# Mutating a minibinder against a putative GNAT family N-acyltransferase

The surface covered by this binder is a mostly helical patch on a putative GNAT family N-acyltransferase from Abyssicoccus albus. Three phenylalanines and several aliphatic side chains make it largely hydrophobic, while a serine and two acidic residues offer polar partners. The binder has 67 residues in three helices.

Target sequence: MSNKVQQANTFVLFGHCVRIRFEVFVMEQNVPSHEELTGQEDEFIHFIAQDTTSKDYIGTALYEVIDDQIIHIRRVAVSKSHRNQGIGQMLIDYIEQFARTKGFKVSELDAQVQAIPFYEKLGYVVDSDVFLDAGIEHRTMKKDLQ

Starting binder sequence: MDDEEVYREAMDVVSFLIAQAYKKGTAHDENLEFLERFIRETFTNPEQADAAVDEVRSRFDRLRARQ

Predicted starting complex, target first:
């Protein structure tokens, strides 16, 4: 395994999170940049995956604190060149453990419908009806962290 | 995306990151290098990329001069 995940707590690490989100959501998925970057980024906890061989930053995710029990994971993105290598799982696993150390009990997320099987393998369970976000069908999923 | 669409979308990101650097007072060389690389790797029109790099450098020079 030649990848590692860490909190993105410097300007450059955060900048790489934004770059990856730009490449995946803005360039590939045509989400407008002003919808992708909402101005609340300082309120979130950001994480980044690095390929330790190339030193490239190749994946990112963040969470928002909903309350003292619940986090909500958002913006899970993996660079196109590094997909299907378990990096999304590494990001989610790291975030869950990070949240456990902070005392959170529940992790939730809004999964695009085609990604539901991925999150089910990670122990998430669907917890809503289908809804649209940016024209794409989603369902909320939750996992007990304990 | 065509050159103009890339410029608009990427420049929103550049503007956001410049604002973050100003807010935190972080005009360090490594932050400038990151922004220059992002511009060079993302903008599809070289003249627009050159102008954006010049703007970032100018902004960082002003910020550093206030120290």
């Amino acid at each position: 395994m030649s990848n590692k995940v860490q909190q993105a707590n410097t300007f450059v690490l955060f900048g790489h999170c934004v770059r990856i989100r730009f490449e995946v959501f803005v360039m590939e998925q045509n989400v407008p940049s002003h919808e992708e970057l909402t101005g609340q980024e300082d309120e979130f906890i950001h994480f980044i995956a690095q390929d330790t061989t190339s030193k490239d930053y190749i994946g990112t995710a963040l969470y928002e604190v909903i309350d003292d029990q619940i986090i909500h994971i958002r913006r899970v993105a993996v660079s196109k060149s590094h997909r299907n290598q378990g990096i999304g799982q590494m990001l989610i696993d790291y975030i869950e453990q990070f949240a456990r150390t902070k005392g959170f009990k529940v992790s939730e997320l809004d999964a695009q419908v085609q990604a539901i099987p991925f999150y089910e393998k990670l122990g998430y369970v669907v917890d809503s009806d289908v809804f649209l976000d940016a024209g794409i069908e989603h369902r909320t999923m939750k996992k007990d962290l304990q | 995306m065509d050159d103009e669409e890339v410029y608009r979308e990427a420049m929103d990101v550049v503007s956001f990151l410049i604002a973050q650097a100003y807010k935190k007072g972080t005009a360090h060389d490594e932050n400038l290098e990151f922004l220059e690389r992002f511009i060079r790797e993302t903008f599809t029109n070289p003249e627009q990329a050159d102008a954006a790099v010049d703007e970032v450098r100018s902004r960082f020079d002003r910020l550093r001069a206030r120290q």

Every structure and binding effect described here is computed, not measured.

The binder's first helix lays A10 and V13 against target F22, F16 and L17 against target F14, and A21 against target F11. Its E9 and D12 hydrogen-bond to target S33, and K23 forms a salt bridge with target D42. From the second helix, F34 covers target V12, G15 and H16, and F38 meets target R19 and F22.

Each variant is made from, and compared with, the best design so far, called the incumbent. Residues belong to the binder unless marked as the target's.

## V to A at position 13, L to Q at position 17, F to L at position 34

Predicted binding is greatly reduced, and the starting design remains the incumbent. The variant cannot be placed reliably, so only the old contacts offer clues: V13 rests on target F22 and L37, L17 on target F14, and F34 on target V12, G15 and H16. Shrinking two of these side chains and making another polar probably removes too much hydrophobic packing.

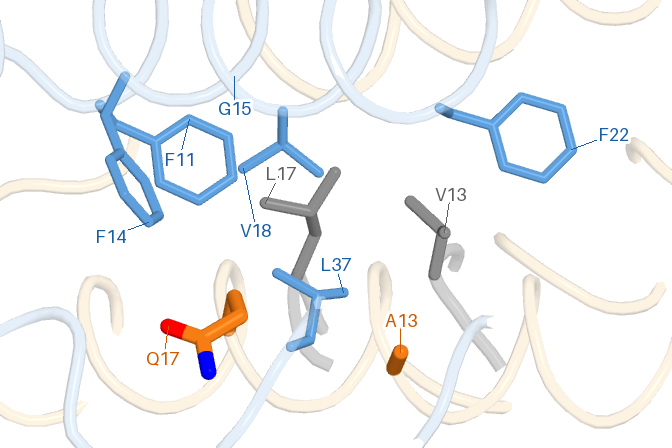
L to Q at position 17 and V to A at position 13, laid onto the earlier pose, with old side chains gray, new ones orange, and target residues, including F14, F22 and L37, blue. The close-ups each come from a single predicted structure, whose polar contacts are dashed; the text follows the consensus of the predictions, so the two can differ.

## M to W at position 1, E to I at position 9, N to I at position 31

These mutations bring a large predicted loss and are discarded. No dependable bound structure emerges. In the incumbent, M1 lies on target V26 and M27, N31 lies on target F11, and E9 hydrogen-bonds to both the backbone and side chain of target S33. An isoleucine side chain cannot make those bonds, although any of the three mutations may contribute.

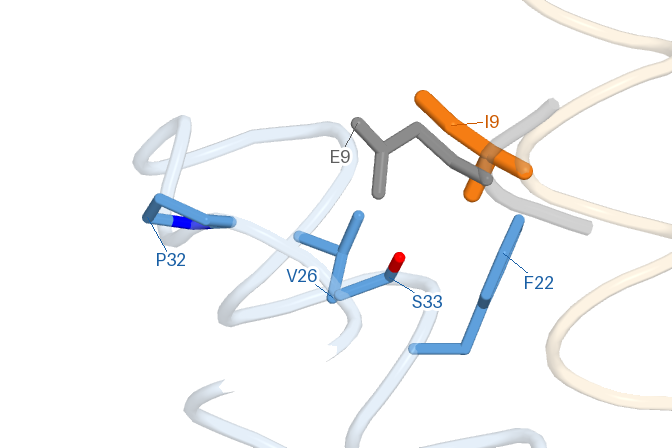
E to I at position 9, near target F22, V26 and S33.

## E to W at position 9

This single mutation is expected to hurt badly, so the incumbent stays. Again the binder's placement is uncertain. Glutamate appears to do two jobs here, packing against target F22 and V26 while hydrogen-bonding to target S33. Tryptophan offers ample hydrophobic surface, but it is much bulkier and lacks the carboxylate that accepts hydrogen bonds.

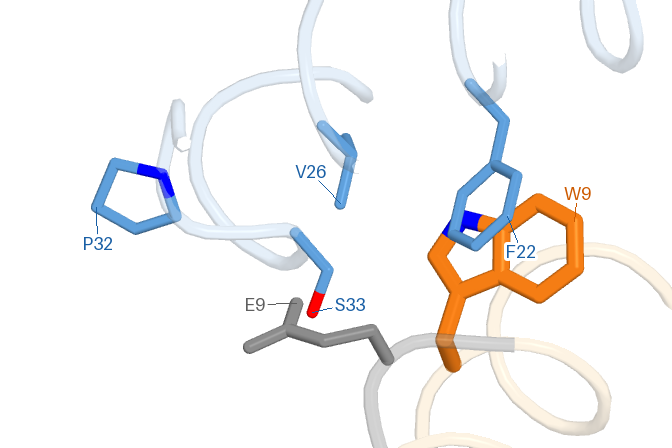
E to W at position 9, with target F22, V26, P32 and S33.

## D to G at position 12, Q to E at position 20, F to Y at position 38

The variant is far inferior by the score and is set aside. The binder shifts: Y38 lies on target V12 and G15 instead of R19 and F22, and residue 20 moves from the vicinity of target F11, F14 and D42 to target M27. G12 loses the bond to target S33, while M1 and A21 leave target V26 and F11, respectively. Glycine may loosen the helix, or the added hydroxyl may fit poorly in the old site.

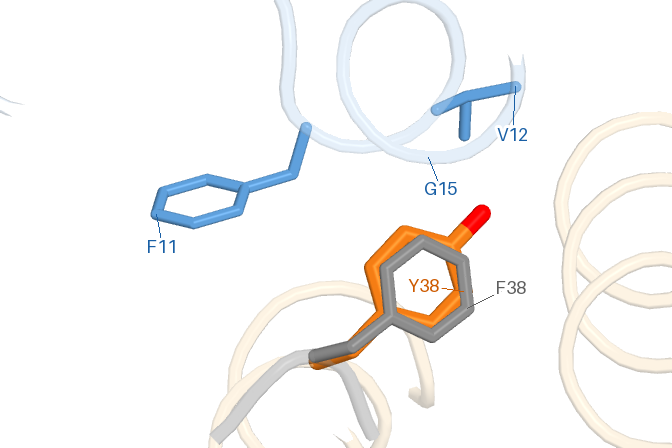
F to Y at position 38, with the old binder laid onto the new pose beside target F11, V12 and G15.

## V to A at position 6, Q to Y at position 20, F to L at position 38

Together these are predicted to diminish binding sharply, and none is kept. Several contacts actually grow: Y20 lies against target F11, F14 and D42, A6 meets target M27, L17 gains target V18, and F34 gains target F11. L38, however, keeps target R19 while losing target F22. That missing aromatic pairing may outweigh the additions.

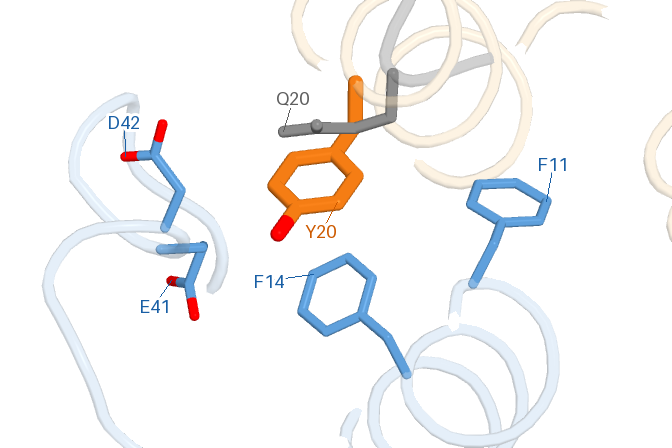
Q to Y at position 20, among target F11, F14, E41 and D42.

## K to H at position 24, T to L at position 26, S to A at position 58

Predicted binding is improved, and this variant becomes the incumbent. Where K24 only grazes target D42, H24 hydrogen-bonds to it. In the following loop, L26 settles against target F11, which threonine scarcely reaches; leucine is a natural partner for an aromatic ring. A58, in the third helix, has no lasting target contact, so the other two mutations are the likelier contributors.

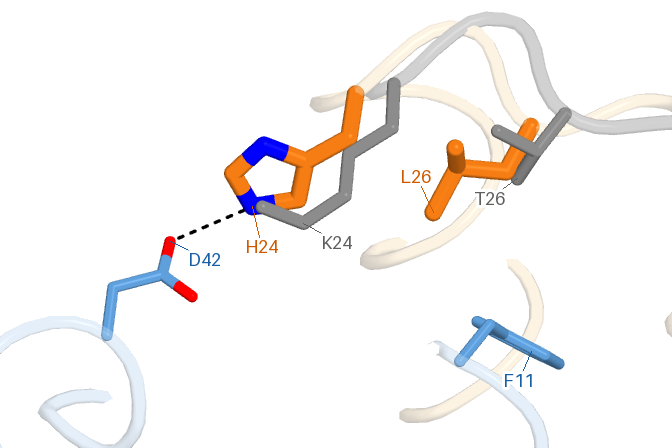
K to H at position 24 and T to L at position 26, beside target D42 and F11.

## A to V at position 10

A large predicted loss follows this small mutation, and alanine stays. Both residues touch target F22, so the contacts alone do not explain it. Valine branches at its beta carbon and favors helices less than alanine does, which may make it awkward where the first helix meets the ring.

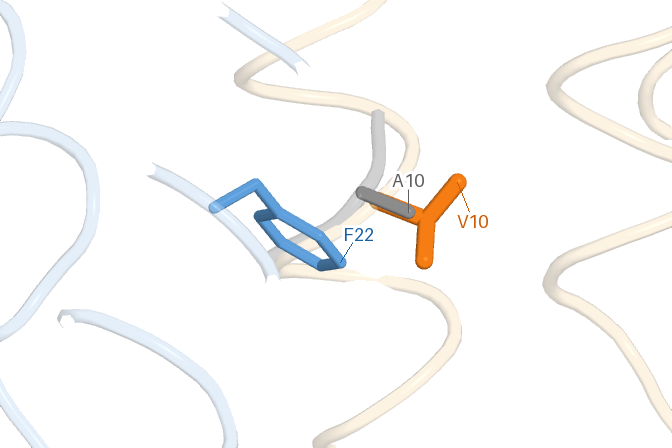
A to V at position 10, against target F22.

## A to K at position 10, V to A at position 13, N to K at position 31

This combination is expected to hurt severely and is dropped. It yields no trustworthy complex. The lysines bring charge to positions that face target F22 and F11, and alanine shortens the side chain that spans target F22 and L37. All three plausibly suit this hydrophobic surface poorly.

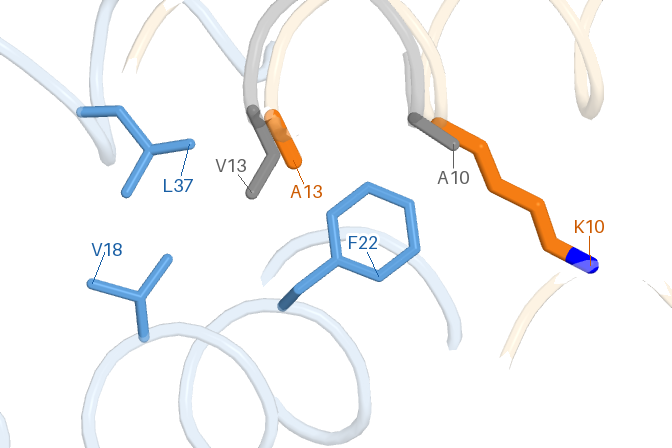
V to A at position 13 and A to K at position 10, near target V18, F22 and L37.

## Y to F at position 22, H to K at position 24, D to S at position 61

Predicted binding is reduced, leaving the incumbent in place. Positions 22 and 61 have no stable target contact before or after. The restored K24 forms a salt bridge with target D42, but the hydrogen bonds that the incumbent's H24 and Q20 make to that residue disappear. A charge pair may be worth less here than the arrangement it replaces.

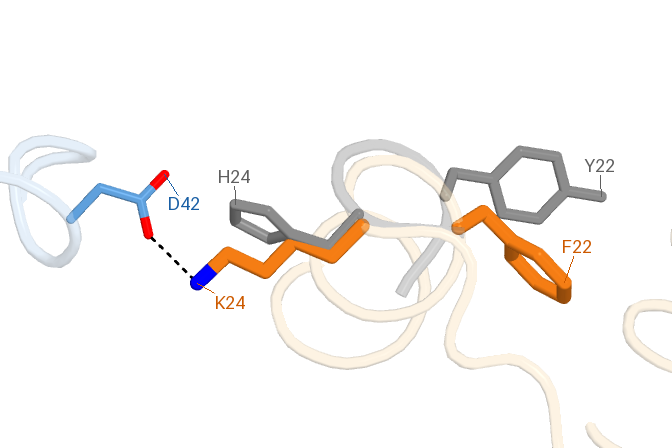
H to K at position 24 and Y to F at position 22, with target D42.

## A to M at position 27

The mutation is predicted to boost binding and is carried forward. Neither alanine nor methionine at this loop position keeps contact with the target, so the interface offers no direct explanation. The longer side chain might steady the binder's own turn next to L26.

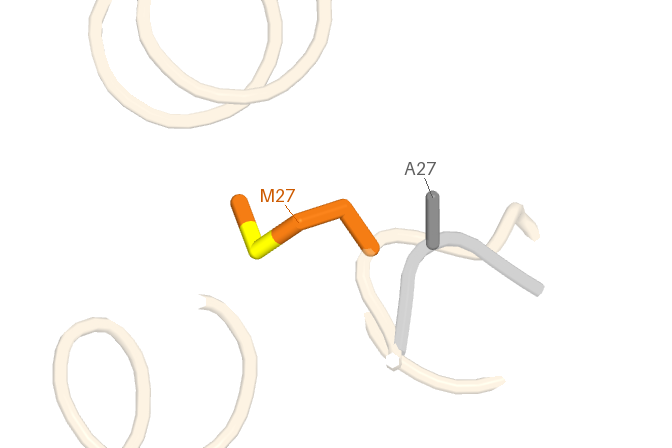
A to M at position 27, with no target residue close enough to be drawn.

## A to V at position 10, K to N at position 23, N to L at position 31

By the score, this variant is far inferior, and the incumbent stands. V10 still meets target F22 and L31 still meets target F11, but N23 gives up the salt bridge to target D42. F34 also loses target V12, although M1 gains target V26, and L17 and Q20 gain target F11. Since V10 alone causes a large predicted loss, the other two mutations cannot be judged separately.

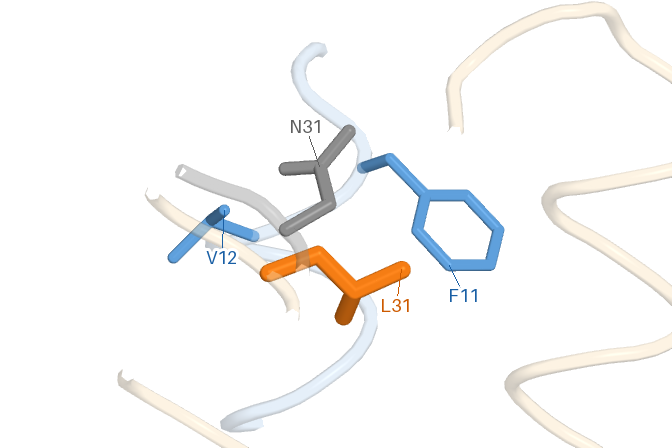
N to L at position 31, beside target F11 and V12.

## V to L at position 6, D to Y at position 12, R to Q at position 37

The result is a predicted gain, and all three mutations enter the incumbent. V6 merely brushes target M27, whereas the longer L6 reaches target F22. Y12 trades a hydrogen bond to target S33 for packing against target S33 and H34, and Q37 drops a marginal contact with target H16. Elsewhere, M1 gains target V26, and E9 adds a backbone hydrogen bond to target S33. Broader packing along the first helix is a reasonable explanation.

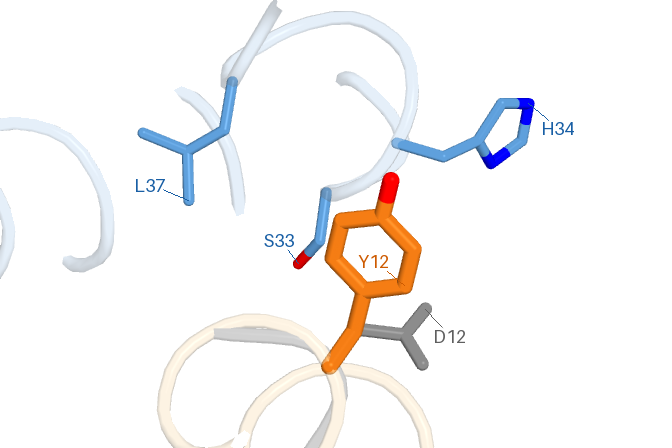
D to Y at position 12, near target S33, H34 and L37.

## Q to R at position 20, H to T at position 28, Q to L at position 48

Predicted binding is essentially unchanged, so the incumbent is retained. R20 replaces the hydrogen bond to target D42 with a salt bridge and also leans on target F14. Positions 28 and 48 remain off the interface. As at position 24, a charge pair with target D42 brings no evident advantage.

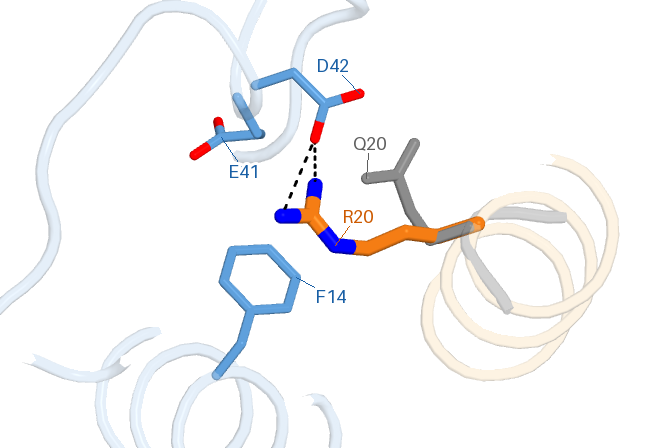
Q to R at position 20, with target F14, E41 and D42.

## M to Y at position 1, F to M at position 16, F to L at position 38

These mutations are expected to hurt and are not adopted. Y1 extends the contact with target V26 to target M27 and N30 and adds a hydrogen bond to the target backbone. Yet M16 only skims the surface, where F16 lies against target F14, L37 and E41. L38 exchanges target F22 for G15, and T42 also leaves target F22. Gains at the terminus and elsewhere apparently fail to repay the loss of two aromatic rings.

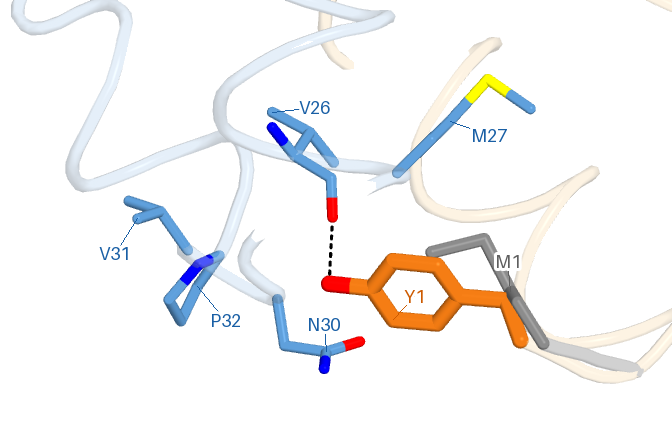
M to Y at position 1, beside target V26, M27 and N30.

## Y to L at position 12, Q to Y at position 20, F to D at position 38

A large predicted loss rules this variant out. Y20 swaps its hydrogen bond for packing against target F11 and F14, but L12 hardly reaches target S33 and loses target H34. D38 abandons target F22 and makes only glancing contact with target R19, despite their opposite charges. M1 and E9 also leave target V26, and E9 loses a backbone hydrogen bond. Position 38 seems to need a ring more than a complementary charge.

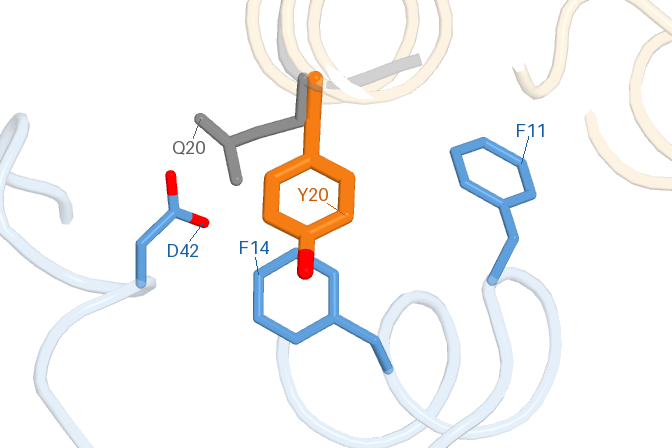
Q to Y at position 20, near target F11, F14 and D42.

## Q to F at position 20

The variant is about level by the score, and glutamine stays. F20 gives up the hydrogen bond to target D42 and rests against target F11, F14 and D42, while H24 gains packing against target D42. This isolated mutation suggests that polar bonding and aromatic packing are roughly interchangeable here. It also points suspicion toward the accompanying mutations in the two Y20 variants, both of which replace F38.

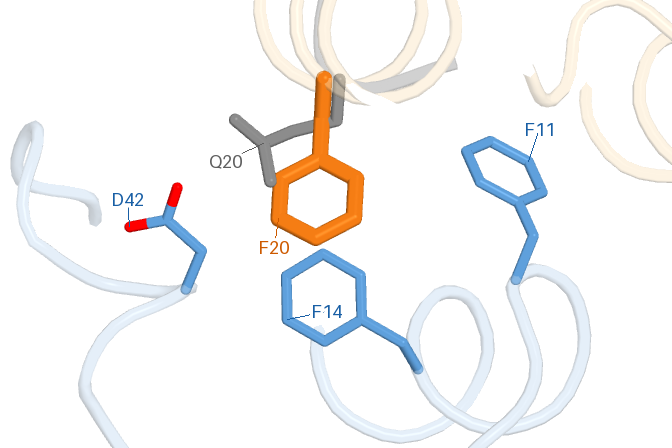
Q to F at position 20, among target F11, F14 and D42.

## A to M at position 10, Y to E at position 12, Q to H at position 20

There is no clear predicted gain or loss, and the incumbent holds. M10 keeps the contact with target F22, E12 keeps target S33 but not H34, and H20 trades the bond to target D42 for target F11 and F14. T42 moves from target F22 to target M27. Tolerance of flexible methionine, at least in this combination, suggests that valine's difficulty at position 10 is shape rather than size.

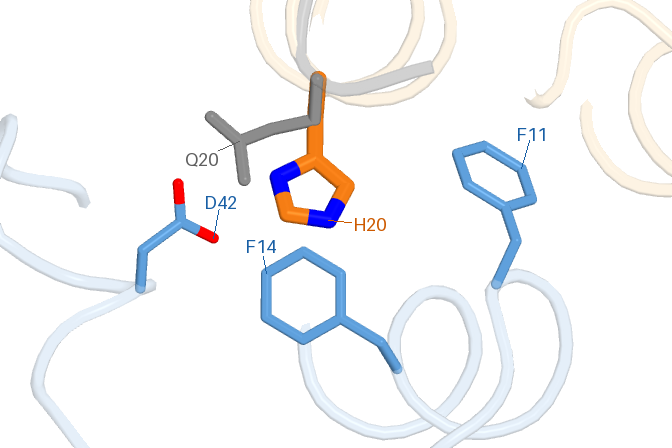
Q to H at position 20, with target F11, F14 and D42.

## E to I at position 9, V to N at position 13, E to T at position 30

Predicted binding is strongly reduced, and the variant is rejected. I9 still touches target F22 and V26 but loses all its hydrogen bonds to target S33. N13 bonds to that serine instead, while placing a polar amide against target F22 and L37. T30 loses a faint contact with target V12. L17 and L35 gain contacts around target F11, but L6 and A10 leave target F22, and M1 leaves target V26. The start of the first helix probably sits less securely.

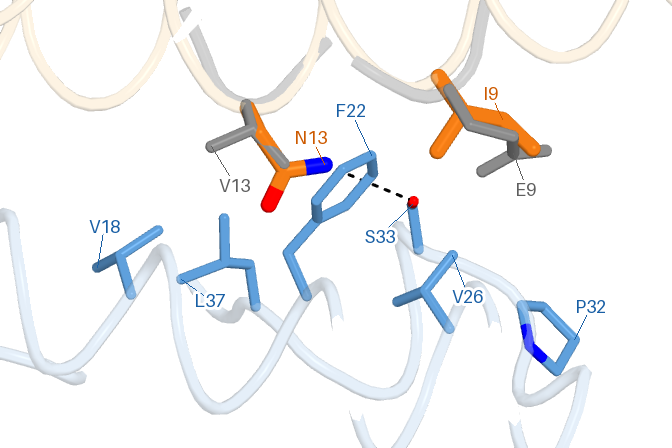
E to I at position 9 and V to N at position 13, near target F22, V26, S33 and L37.

## The resulting design and what the target favors

The best design overall carries V to L at position 6, D to Y at position 12, K to H at position 24, T to L at position 26, A to M at position 27, R to Q at position 37 and S to A at position 58. It is far superior to the start by the score, and its interface is predicted with confidence.

Final binder sequence: MDDEELYREAMYVVSFLIAQAYKHGLMHDENLEFLEQFIRETFTNPEQADAAVDEVRARFDRLRARQ

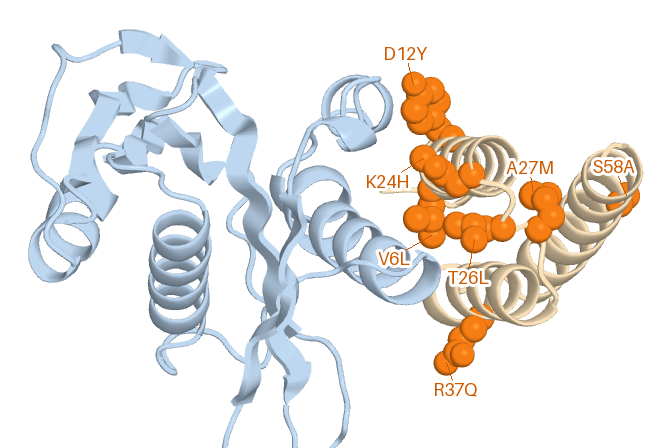
The final complex, with the target pale blue, the binder pale orange, and side chains that differ from the start shown as orange spheres.

The predictions favor a binder that covers the target's three phenylalanines in this patch with mostly nonpolar side chains. L6, A10, V13, F38 and T42 surround target F22; F16 and L17 cover target F14; and A21, L26 and N31 meet target F11, with F34 on the neighboring surface. Phenylalanine appears preferable at positions 16, 34 and especially 38, although each is replaced only alongside other mutations.

Among polar contacts, the predictions favor glutamate at position 9 for target S33, and Q20, K23 and H24 around target D42. Position 20 also accepts arginine, histidine or phenylalanine. Tyrosine at position 12 fits against target S33 and H34 without appearing essential, and methionine at binder position 27 is expected to help despite lacking a steady contact.

The mutations to avoid, by these predictions, are valine at position 10, hydrophobic replacements for E9, and probably smaller or polar residues at position 13 and elsewhere in the hydrophobic center. Added contacts at the edges do not appear to compensate for weaker packing around target F22.